# Designing a minibinder against an Elizabethkingia DUF7352 protein

The target is a DUF7352 domain-containing protein from Elizabethkingia.

Target sequence: MQTIHKYPLKLQSRQQVDIPYPANIIKADVQNGNIFIWAICNPSFEPVTKIIEMFGTGEKMENAVRNHIDTVQVNSFVWHIFEKSH

Starting minibinder: MRAYREIKALREEFEGNPNPTKEENLEYVRRLREIAKEALVIARERGASEDVQAPLVEIIEKAEEALKKRKPIQRIELGDMIFQVVKVLESLQ

A model of the two together, with the target as the first chain:
Amino acid sequence: MQTIHKYPLKLQSRQQVDIPYPANIIKADVQNGNIFIWAICNPSFEPVTKIIEMFGTGEKMENAVRNHIDTVQVNSFVWHIFEKSH
Amino acid sequence: MRAYREIKALREEFEGNPNPTKEENLEYVRRLREIAKEALVIARERGASEDVQAPLVEIIEKAEEALKKRKPIQRIELGDMIFQVVKVLESLQ
């Protein structure tokens, strides 16, 4: 049975998050100064490794296939959060 | 690049000290200001966009204000400022 879980992100340009299949990331937001992502998952299923990247506005991005998850503001800084394809 | 090594070292020291004293916090802020100034010079020399430069200017201004008033910067905000400088310097290499 599917549900929605919340996963904390570290302040890192690139990180891996293991989320149970189907691991559909649906939002990112900030709570108490920390960045989280929300994903549709089935806790009984094997995890899928998601590659999450963060970019500031104007930052150079190397070519890659990415899906934009969300754009969030942490204090005065704006971060564009992406899921990178394997 | 020396500035990139400096900000990475600052970040490691900052993260390794979860409960800094006021004086330790202000020393991190002072080091951050100096590195951010260096990063801004490099960014301008390399023609980085205003979107890259403006956050550095804001960091320098906030750091100068904190140092002038001897007022620590809250841990989450200081961590965010340090990360911003890491990202800028990483992108300029």

All structures and binding changes here are predicted by computer rather than measured.

## Trial 1: D51N, I59L and F83Y

On binder helix 3, D51 rests against target T57, and I59 against target F77. On helix 4, F83 meets target L11, Q12 and W79.

Q: Is the D51N/I59L/F83Y variant a predicted downgrade from its parent, the best design so far?

A: Yes, a downgrade, so the starting design remains the parent. The variant cannot be placed reliably on the target. Tyrosine's hydroxyl may be awkward in a largely nonpolar patch, but any of the substitutions could be responsible.

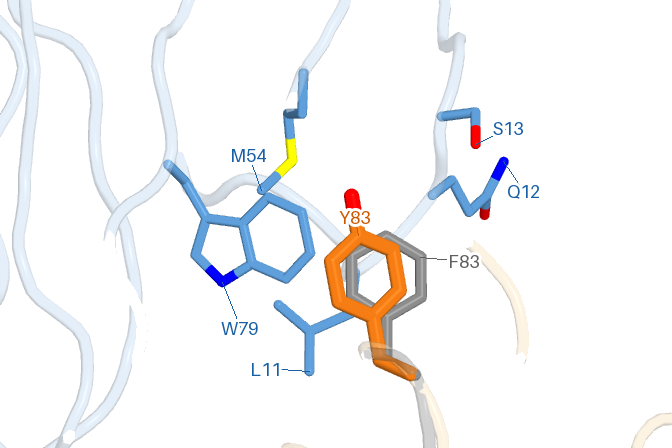
F83Y overlaid on the parent's pose, with the old side chain gray, the new one orange, and target residues including L11, Q12 and W79 blue. Throughout, dashed lines are the polar contacts of just the one model drawn; the text follows the consensus of the predictions, so the two can differ.

## Trial 2: I59R

Arginine replaces binder I59, a nonpolar neighbor of target F77.

Q: Is I59R expected to improve, impair or maintain binding?

A: It likely impairs binding severely and is dropped. No convincing bound arrangement emerges. A long, charged side chain is probably a poor replacement for compact hydrocarbon beside this ring.

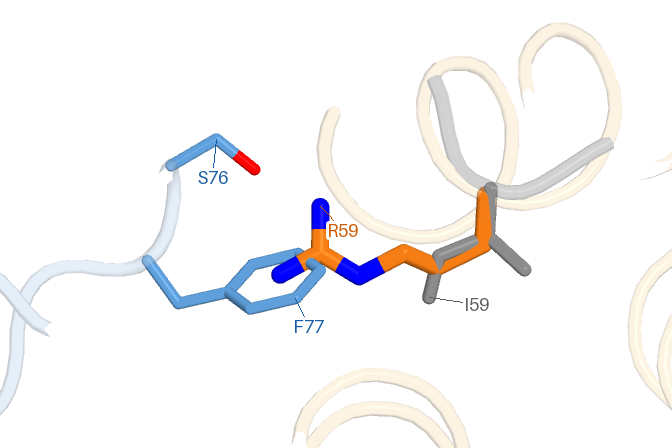
I59R overlaid on the parent's pose, near target S76 and F77.

## Trial 3: I76F

Binder I76, on helix 4, lies against target G33 and becomes phenylalanine.

Q: Is the I76F variant predicted to bind more tightly than the parent?

A: No, far less tightly, and the parent stays. The variant's placement is uncertain. Glycine lets a neighbor come close to the backbone, and a rigid ring may not fit where isoleucine does.

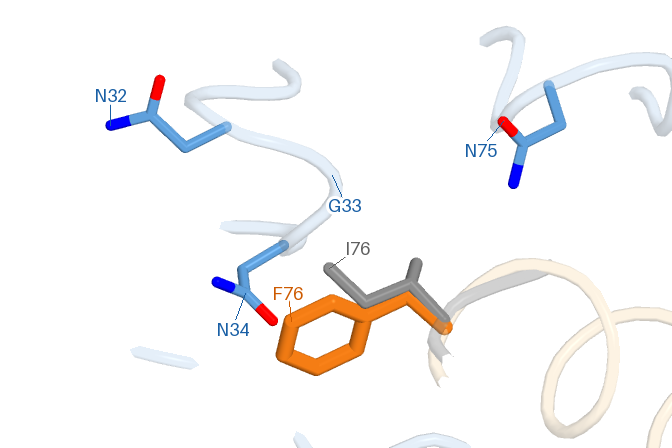
I76F overlaid on the parent's pose, near target N32, G33, N34 and N75.

## Trial 4: I59V and F83L

Both binder side chains shrink but stay hydrophobic. I59 touches target F77, while F83 touches target L11, Q12 and W79.

Q: Should we expect I59V/F83L to be a downgrade?

A: Yes, a large one, so neither is kept. There is no dependable complex to inspect, but the result suggests that size and shape matter at one or both sites, beyond simple greasiness.

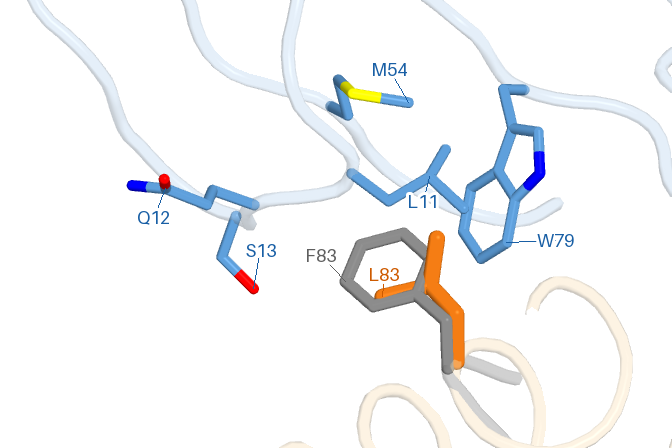
F83L overlaid on the parent's pose, near target L11, Q12 and W79.

## Trial 5: Q84M and K87S

On binder helix 4, Q84 lies against target F77 and W79. Binder K87 touches target S13 and W79, hydrogen-bonds to S13 and the M54 backbone, and forms a salt bridge with target E59.

Q: What is the expected effect of Q84M/K87S on binding?

A: They likely impair it greatly and are discarded. No clear binding mode appears. Short, neutral serine presumably cannot replace lysine's polar network, though methionine may share the blame.

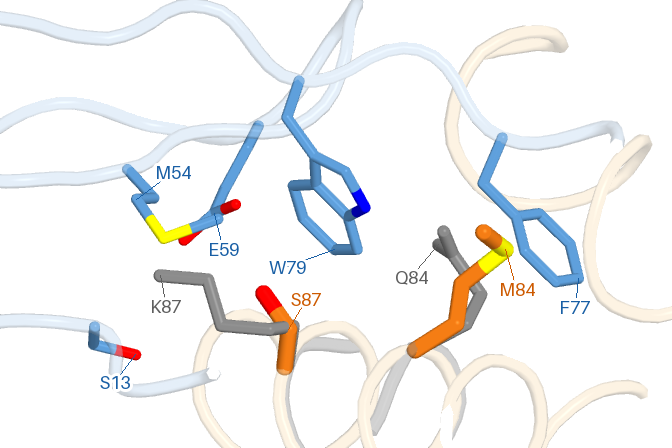
K87S and Q84M overlaid on the parent's pose, near target S13, M54, E59, F77 and W79.

## Trial 6: Q84Y

Binder Q84, the glutamine beside target F77 and W79, becomes tyrosine.

Q: Does the Q84Y variant bind more tightly than the parent in the prediction?

A: Yes, far more tightly, and it becomes the parent. Y84 keeps the same partners, and binder S91 gains contact with target E59. A flat, rigid ring probably covers the target's aromatic side chains better than a flexible amide does.

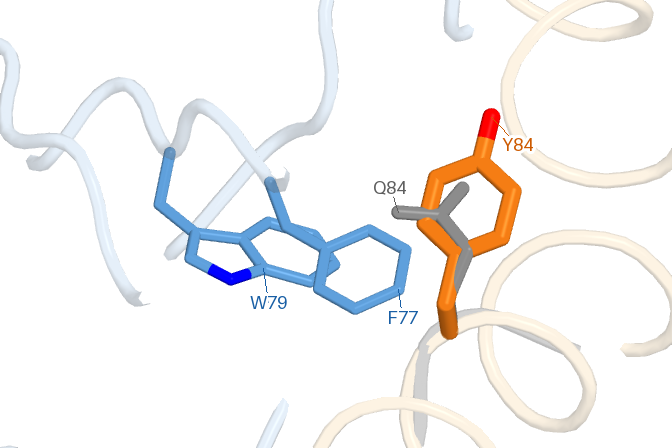
Q84Y with target F77 and W79.

## Trial 7: D80N

Binder D80, on helix 4, hydrogen-bonds to target N75 and touches target F77. Asparagine is similar in size but uncharged.

Q: Does D80N count as a predicted downgrade?

A: No, essentially a lateral move, and the parent is retained. N80 hydrogen-bonds to target W79 instead and touches target V74 and F77. Binder P55, E90 and S91 lose their contacts, so gains and losses may cancel.

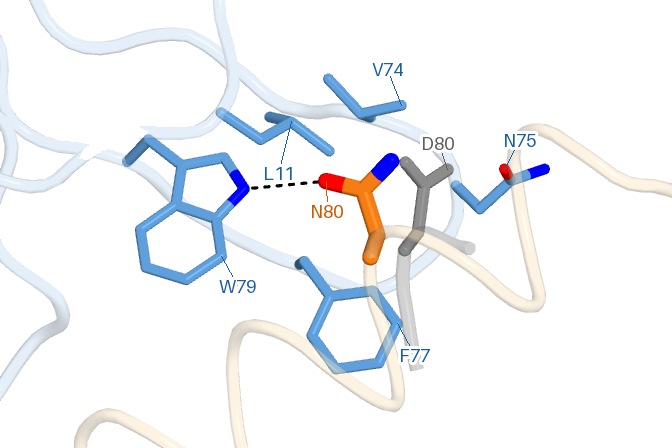
D80N with target V74, N75, F77 and W79.

## Trial 8: E58H and I59D

On binder helix 3, E58 only grazes target S76 in this parent, while I59 sits against target F77.

Q: Would we expect E58H/I59D to improve, impair or maintain binding?

A: They likely impair it sharply, and neither goes forward. The complex is too uncertain to read. Pressing a carboxylate against a phenyl ring is a plausible cost, although histidine's effect is not isolated.

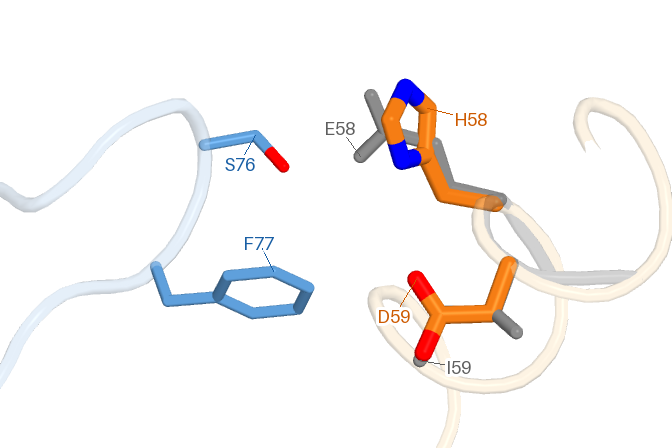
I59D and E58H overlaid on the parent's pose, near target S76 and F77.

## Trial 9: E77N and K87V

On binder helix 4, E77 brushes target N75, and K87 engages target S13, M54, E59 and W79.

Q: Is tighter binding predicted for E77N/K87V?

A: No, much weaker binding, so the parent stands. N77 gains a hydrogen bond to target N75, and binder F83 reaches target M54. However, V87 touches only target W79, and binder E90 loses its bond to target S13. As in trial 5, losing lysine's salt bridge and hydrogen bonds is the likely cost, though neither trial changes K87 alone.

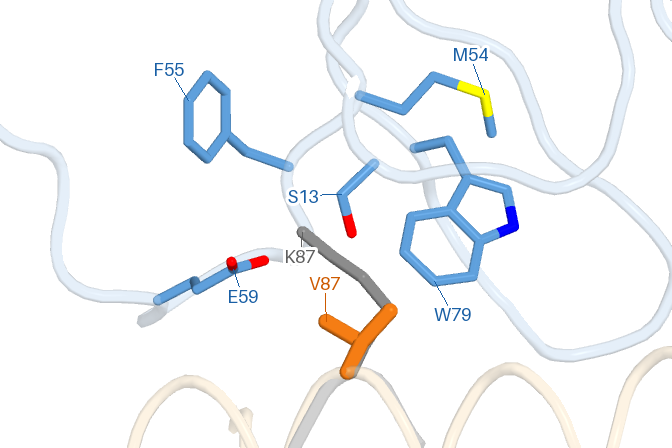
K87V with target S13, M54, E59 and W79.

## Trial 10: Y84F and V85I

Binder Y84, against target F77 and W79, gives up its hydroxyl. Neighboring V85, which has no lasting target contact, grows by one carbon.

Q: Is Y84F/V85I modelled as a downgrade?

A: Yes, a steep one, and both are dropped. F84 keeps the aromatic contacts and I85 stays off the interface, but binder V52, E90 and S91 lose their contacts. Either the missing hydroxyl or the added bulk might shift how the binder sits; the contacts do not say which.

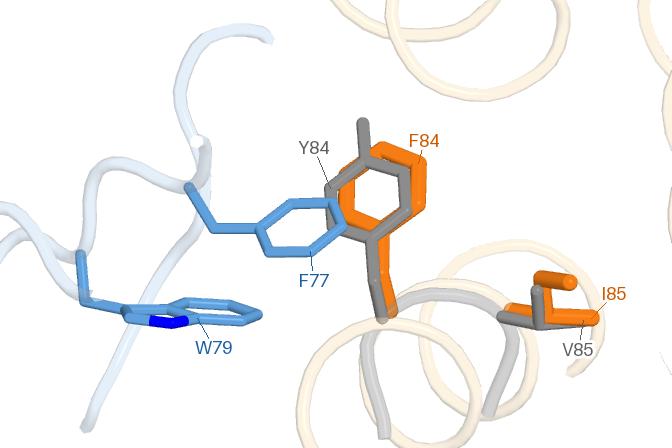
Y84F and V85I with target F77 and W79.

## Trial 11: F83M

Methionine replaces binder F83, the ring adjoining target L11, Q12 and W79.

Q: How is F83M estimated to affect binding?

A: It likely impairs binding badly, so F83 stays. The variant has no trustworthy placement. This lone substitution suggests that a flexible hydrophobic chain cannot stand in for the broad ring.

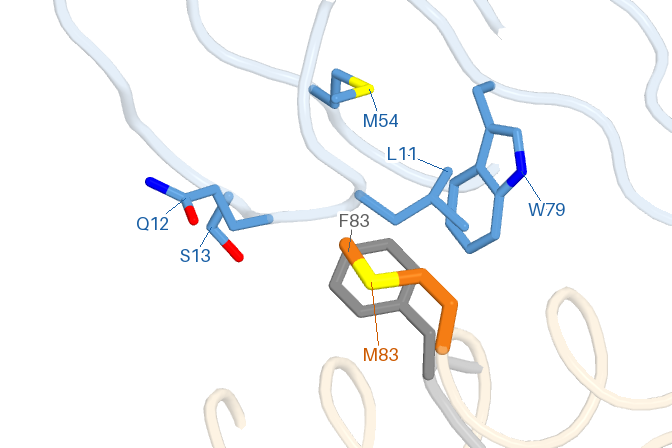
F83M with target L11, Q12 and W79.

## Trial 12: D51T and V52S

On binder helix 3, D51 touches target T57 and V52 touches target G58, both in a target loop. Each replacement carries a hydroxyl.

Q: Is D51T/V52S expected to bind more tightly than the parent?

A: No, far less tightly, and the pair is discarded. Its contacts cannot be assigned with confidence. The substitutions may spoil the fit against the loop or unsettle the start of the helix.

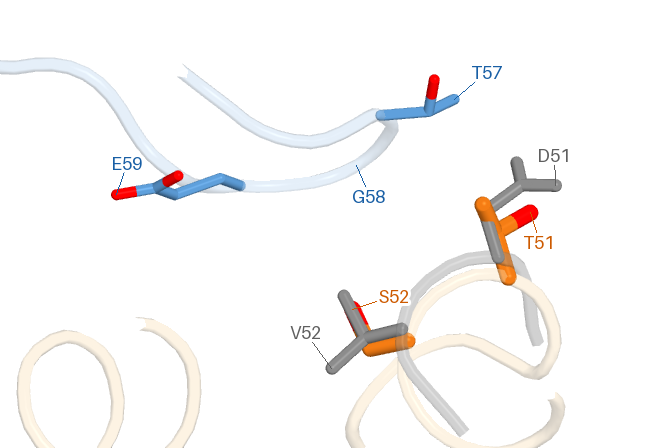
D51T and V52S with target T57, G58 and E59.

## Trial 13: I59L and F83A

Binder I59, beside target F77, changes its branching. Binder F83, beside target L11, Q12 and W79, is trimmed to a methyl group.

Q: Do the predictions make I59L/F83A a downgrade?

A: Yes, a major one, leaving the parent in place. No reliable complex emerges. Removing the ring probably leaves a gap, consistent with trial 11, but leucine may also contribute.

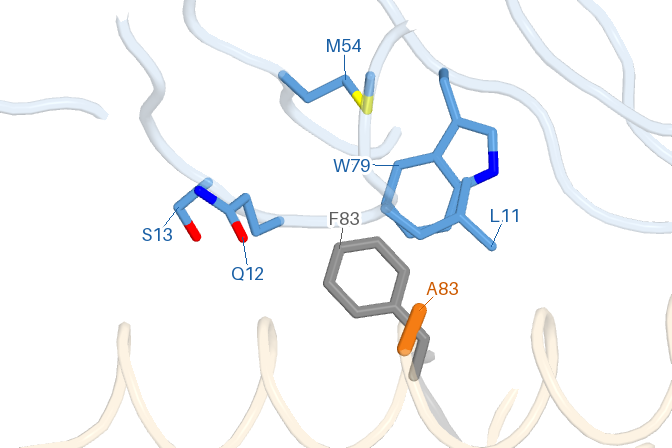
F83A with target L11, Q12 and W79.

## Trial 14: P55Q, L56I and D80N

On binder helix 3, P55 touches target F77, while L56 has no consistent target partner. Binder D80 hydrogen-bonds to target N75 and also meets F77.

Q: Are P55Q, L56I and D80N together predicted to improve, impair or maintain binding?

A: They likely improve it, and all three enter the parent. Q55 still touches target F77, and I56 remains outside the interface. N80 hydrogen-bonds to target W79 and nestles against target L11, V74 and F77.

Elsewhere, binder S49 meets target G58 and hydrogen-bonds to its backbone, while binder K62 bonds to target S76. Binder V52 leaves G58, and target S13 loses its packing with binder K87 and its bond to binder E90. Since D80N alone is about neutral, the gain probably involves the helix 3 substitutions, perhaps because replacing proline frees the backbone to adjust.

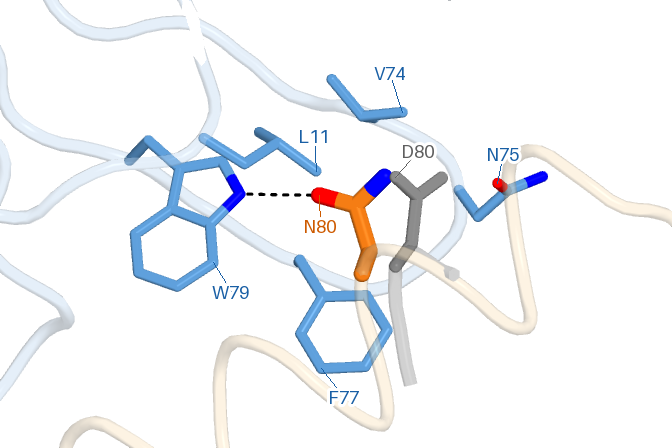
D80N with target L11, V74, N75, F77 and W79.

## Trial 15: Q55K and I82L

Binder Q55 rests on target F77. Binder I82, on helix 4, makes no sustained contact with the target.

Q: Is Q55K/I82L computed to bind more tightly than the parent?

A: Yes, more tightly, and both carry forward. K55 keeps the F77 contact and adds hydrogen bonds to the backbone and side chain of target S76, while binder E77 loses contact with target N75. Lysine plausibly suits this spot by laying its hydrocarbon stem on the ring and offering its amine to serine. L82 stays off the interface, but could help indirectly.

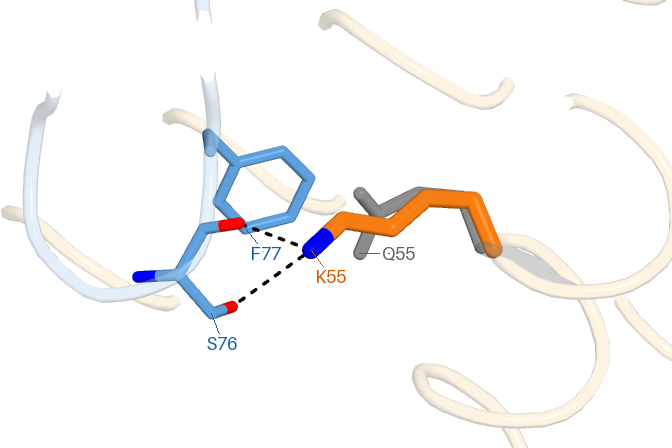
Q55K with target S76 and F77.

## Trial 16: N80F

Phenylalanine replaces binder N80, which now touches target V74 and F77 and hydrogen-bonds to target W79.

Q: Should N80F be considered a predicted downgrade?

A: Yes, a downgrade, so N80 stays. F80 spreads across target L11, I35, V74, F77 and W79, and binder K87 adds packing against target E59. The hydrogen bond to W79 disappears, and the wider nonpolar contact apparently does not compensate.

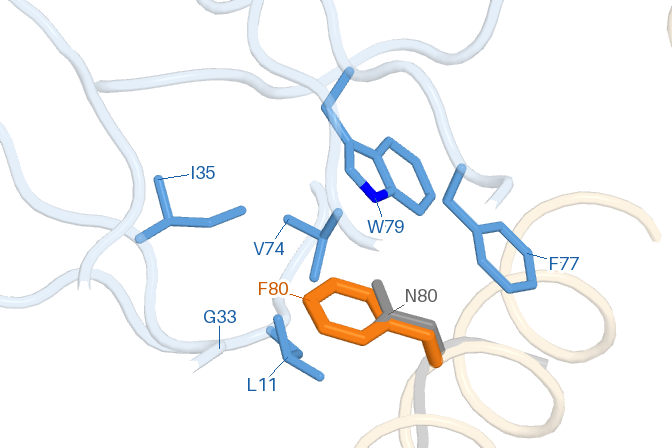
N80F with target L11, I35, V74, F77 and W79.

## Trial 17: V41E, K55Q and N80V

Binder V41, on helix 2, has no regular target contact. Binder K55 bonds to target S76 and touches F77, while binder N80 bonds to target W79 and touches V74 and F77.

Q: Is V41E/K55Q/N80V expected to improve, impair or maintain binding?

A: It likely impairs binding, and the parent is kept. E41 stays off the interface, Q55 retains only target F77, and V80 touches target F77 and W79. Binder E77 and K87 gain packing against target N75 and E59, respectively. The hydrogen bonds lost at binder positions 55 and 80 are a plausible cause, though no substitution is isolated.

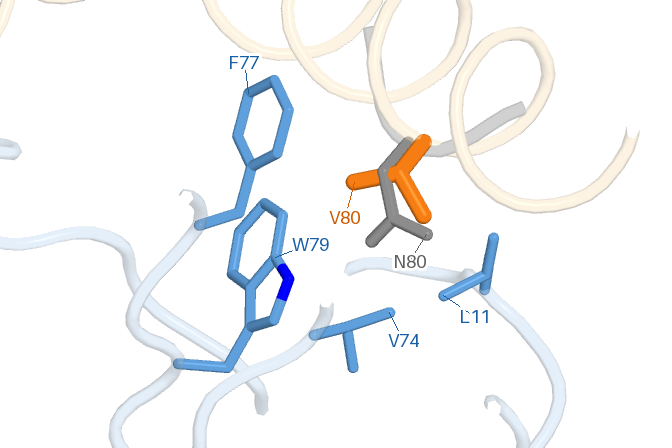
N80V with target L11, V74, F77 and W79.

## What this target wants from a binder

The best design comes from trial 15. It carries P55K, L56I, D80N, I82L and Q84Y, and is predicted to bind far better than the start, with a confidently modelled interface.

Final sequence: MRAYREIKALREEFEGNPNPTKEENLEYVRRLREIAKEALVIARERGASEDVQAKIVEIIEKAEEALKKRKPIQRIELGNMLFYVVKVLESLQ

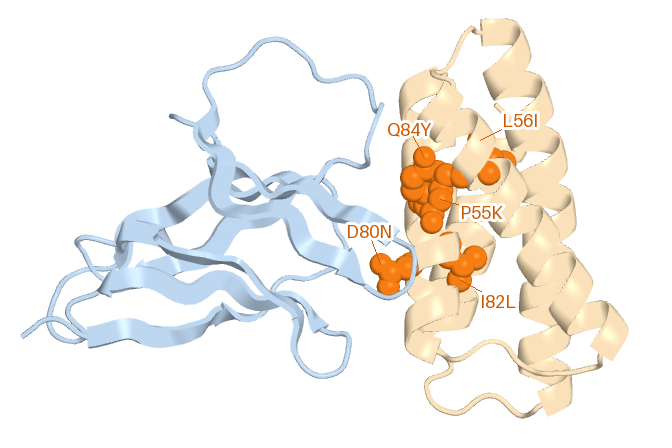
The final complex, with the target pale blue, the binder pale orange, and side chains that differ from the start as orange spheres.

The predictions favor close packing around target F77 and W79. On the binder, that means phenylalanine at 83, tyrosine at 84 and isoleucine at 59, with the untested M81 also touching F77. Against target G33, they prefer isoleucine to a ring at binder position 76.

Around this core, they favor side chains that both pack and form hydrogen bonds: binder K55 with target S76, binder N80 with target W79, and binder K87 with target S13 and the M54 backbone, plus its salt bridge to target E59. The case for both lysines rests on combined substitutions.

The predictions argue against charge at binder position 59, replacing F83, shortening K87, or trading N80 for a purely hydrophobic residue. They also disfavor the pairs D51T/V52S and Y84F/V85I, modest as those changes look.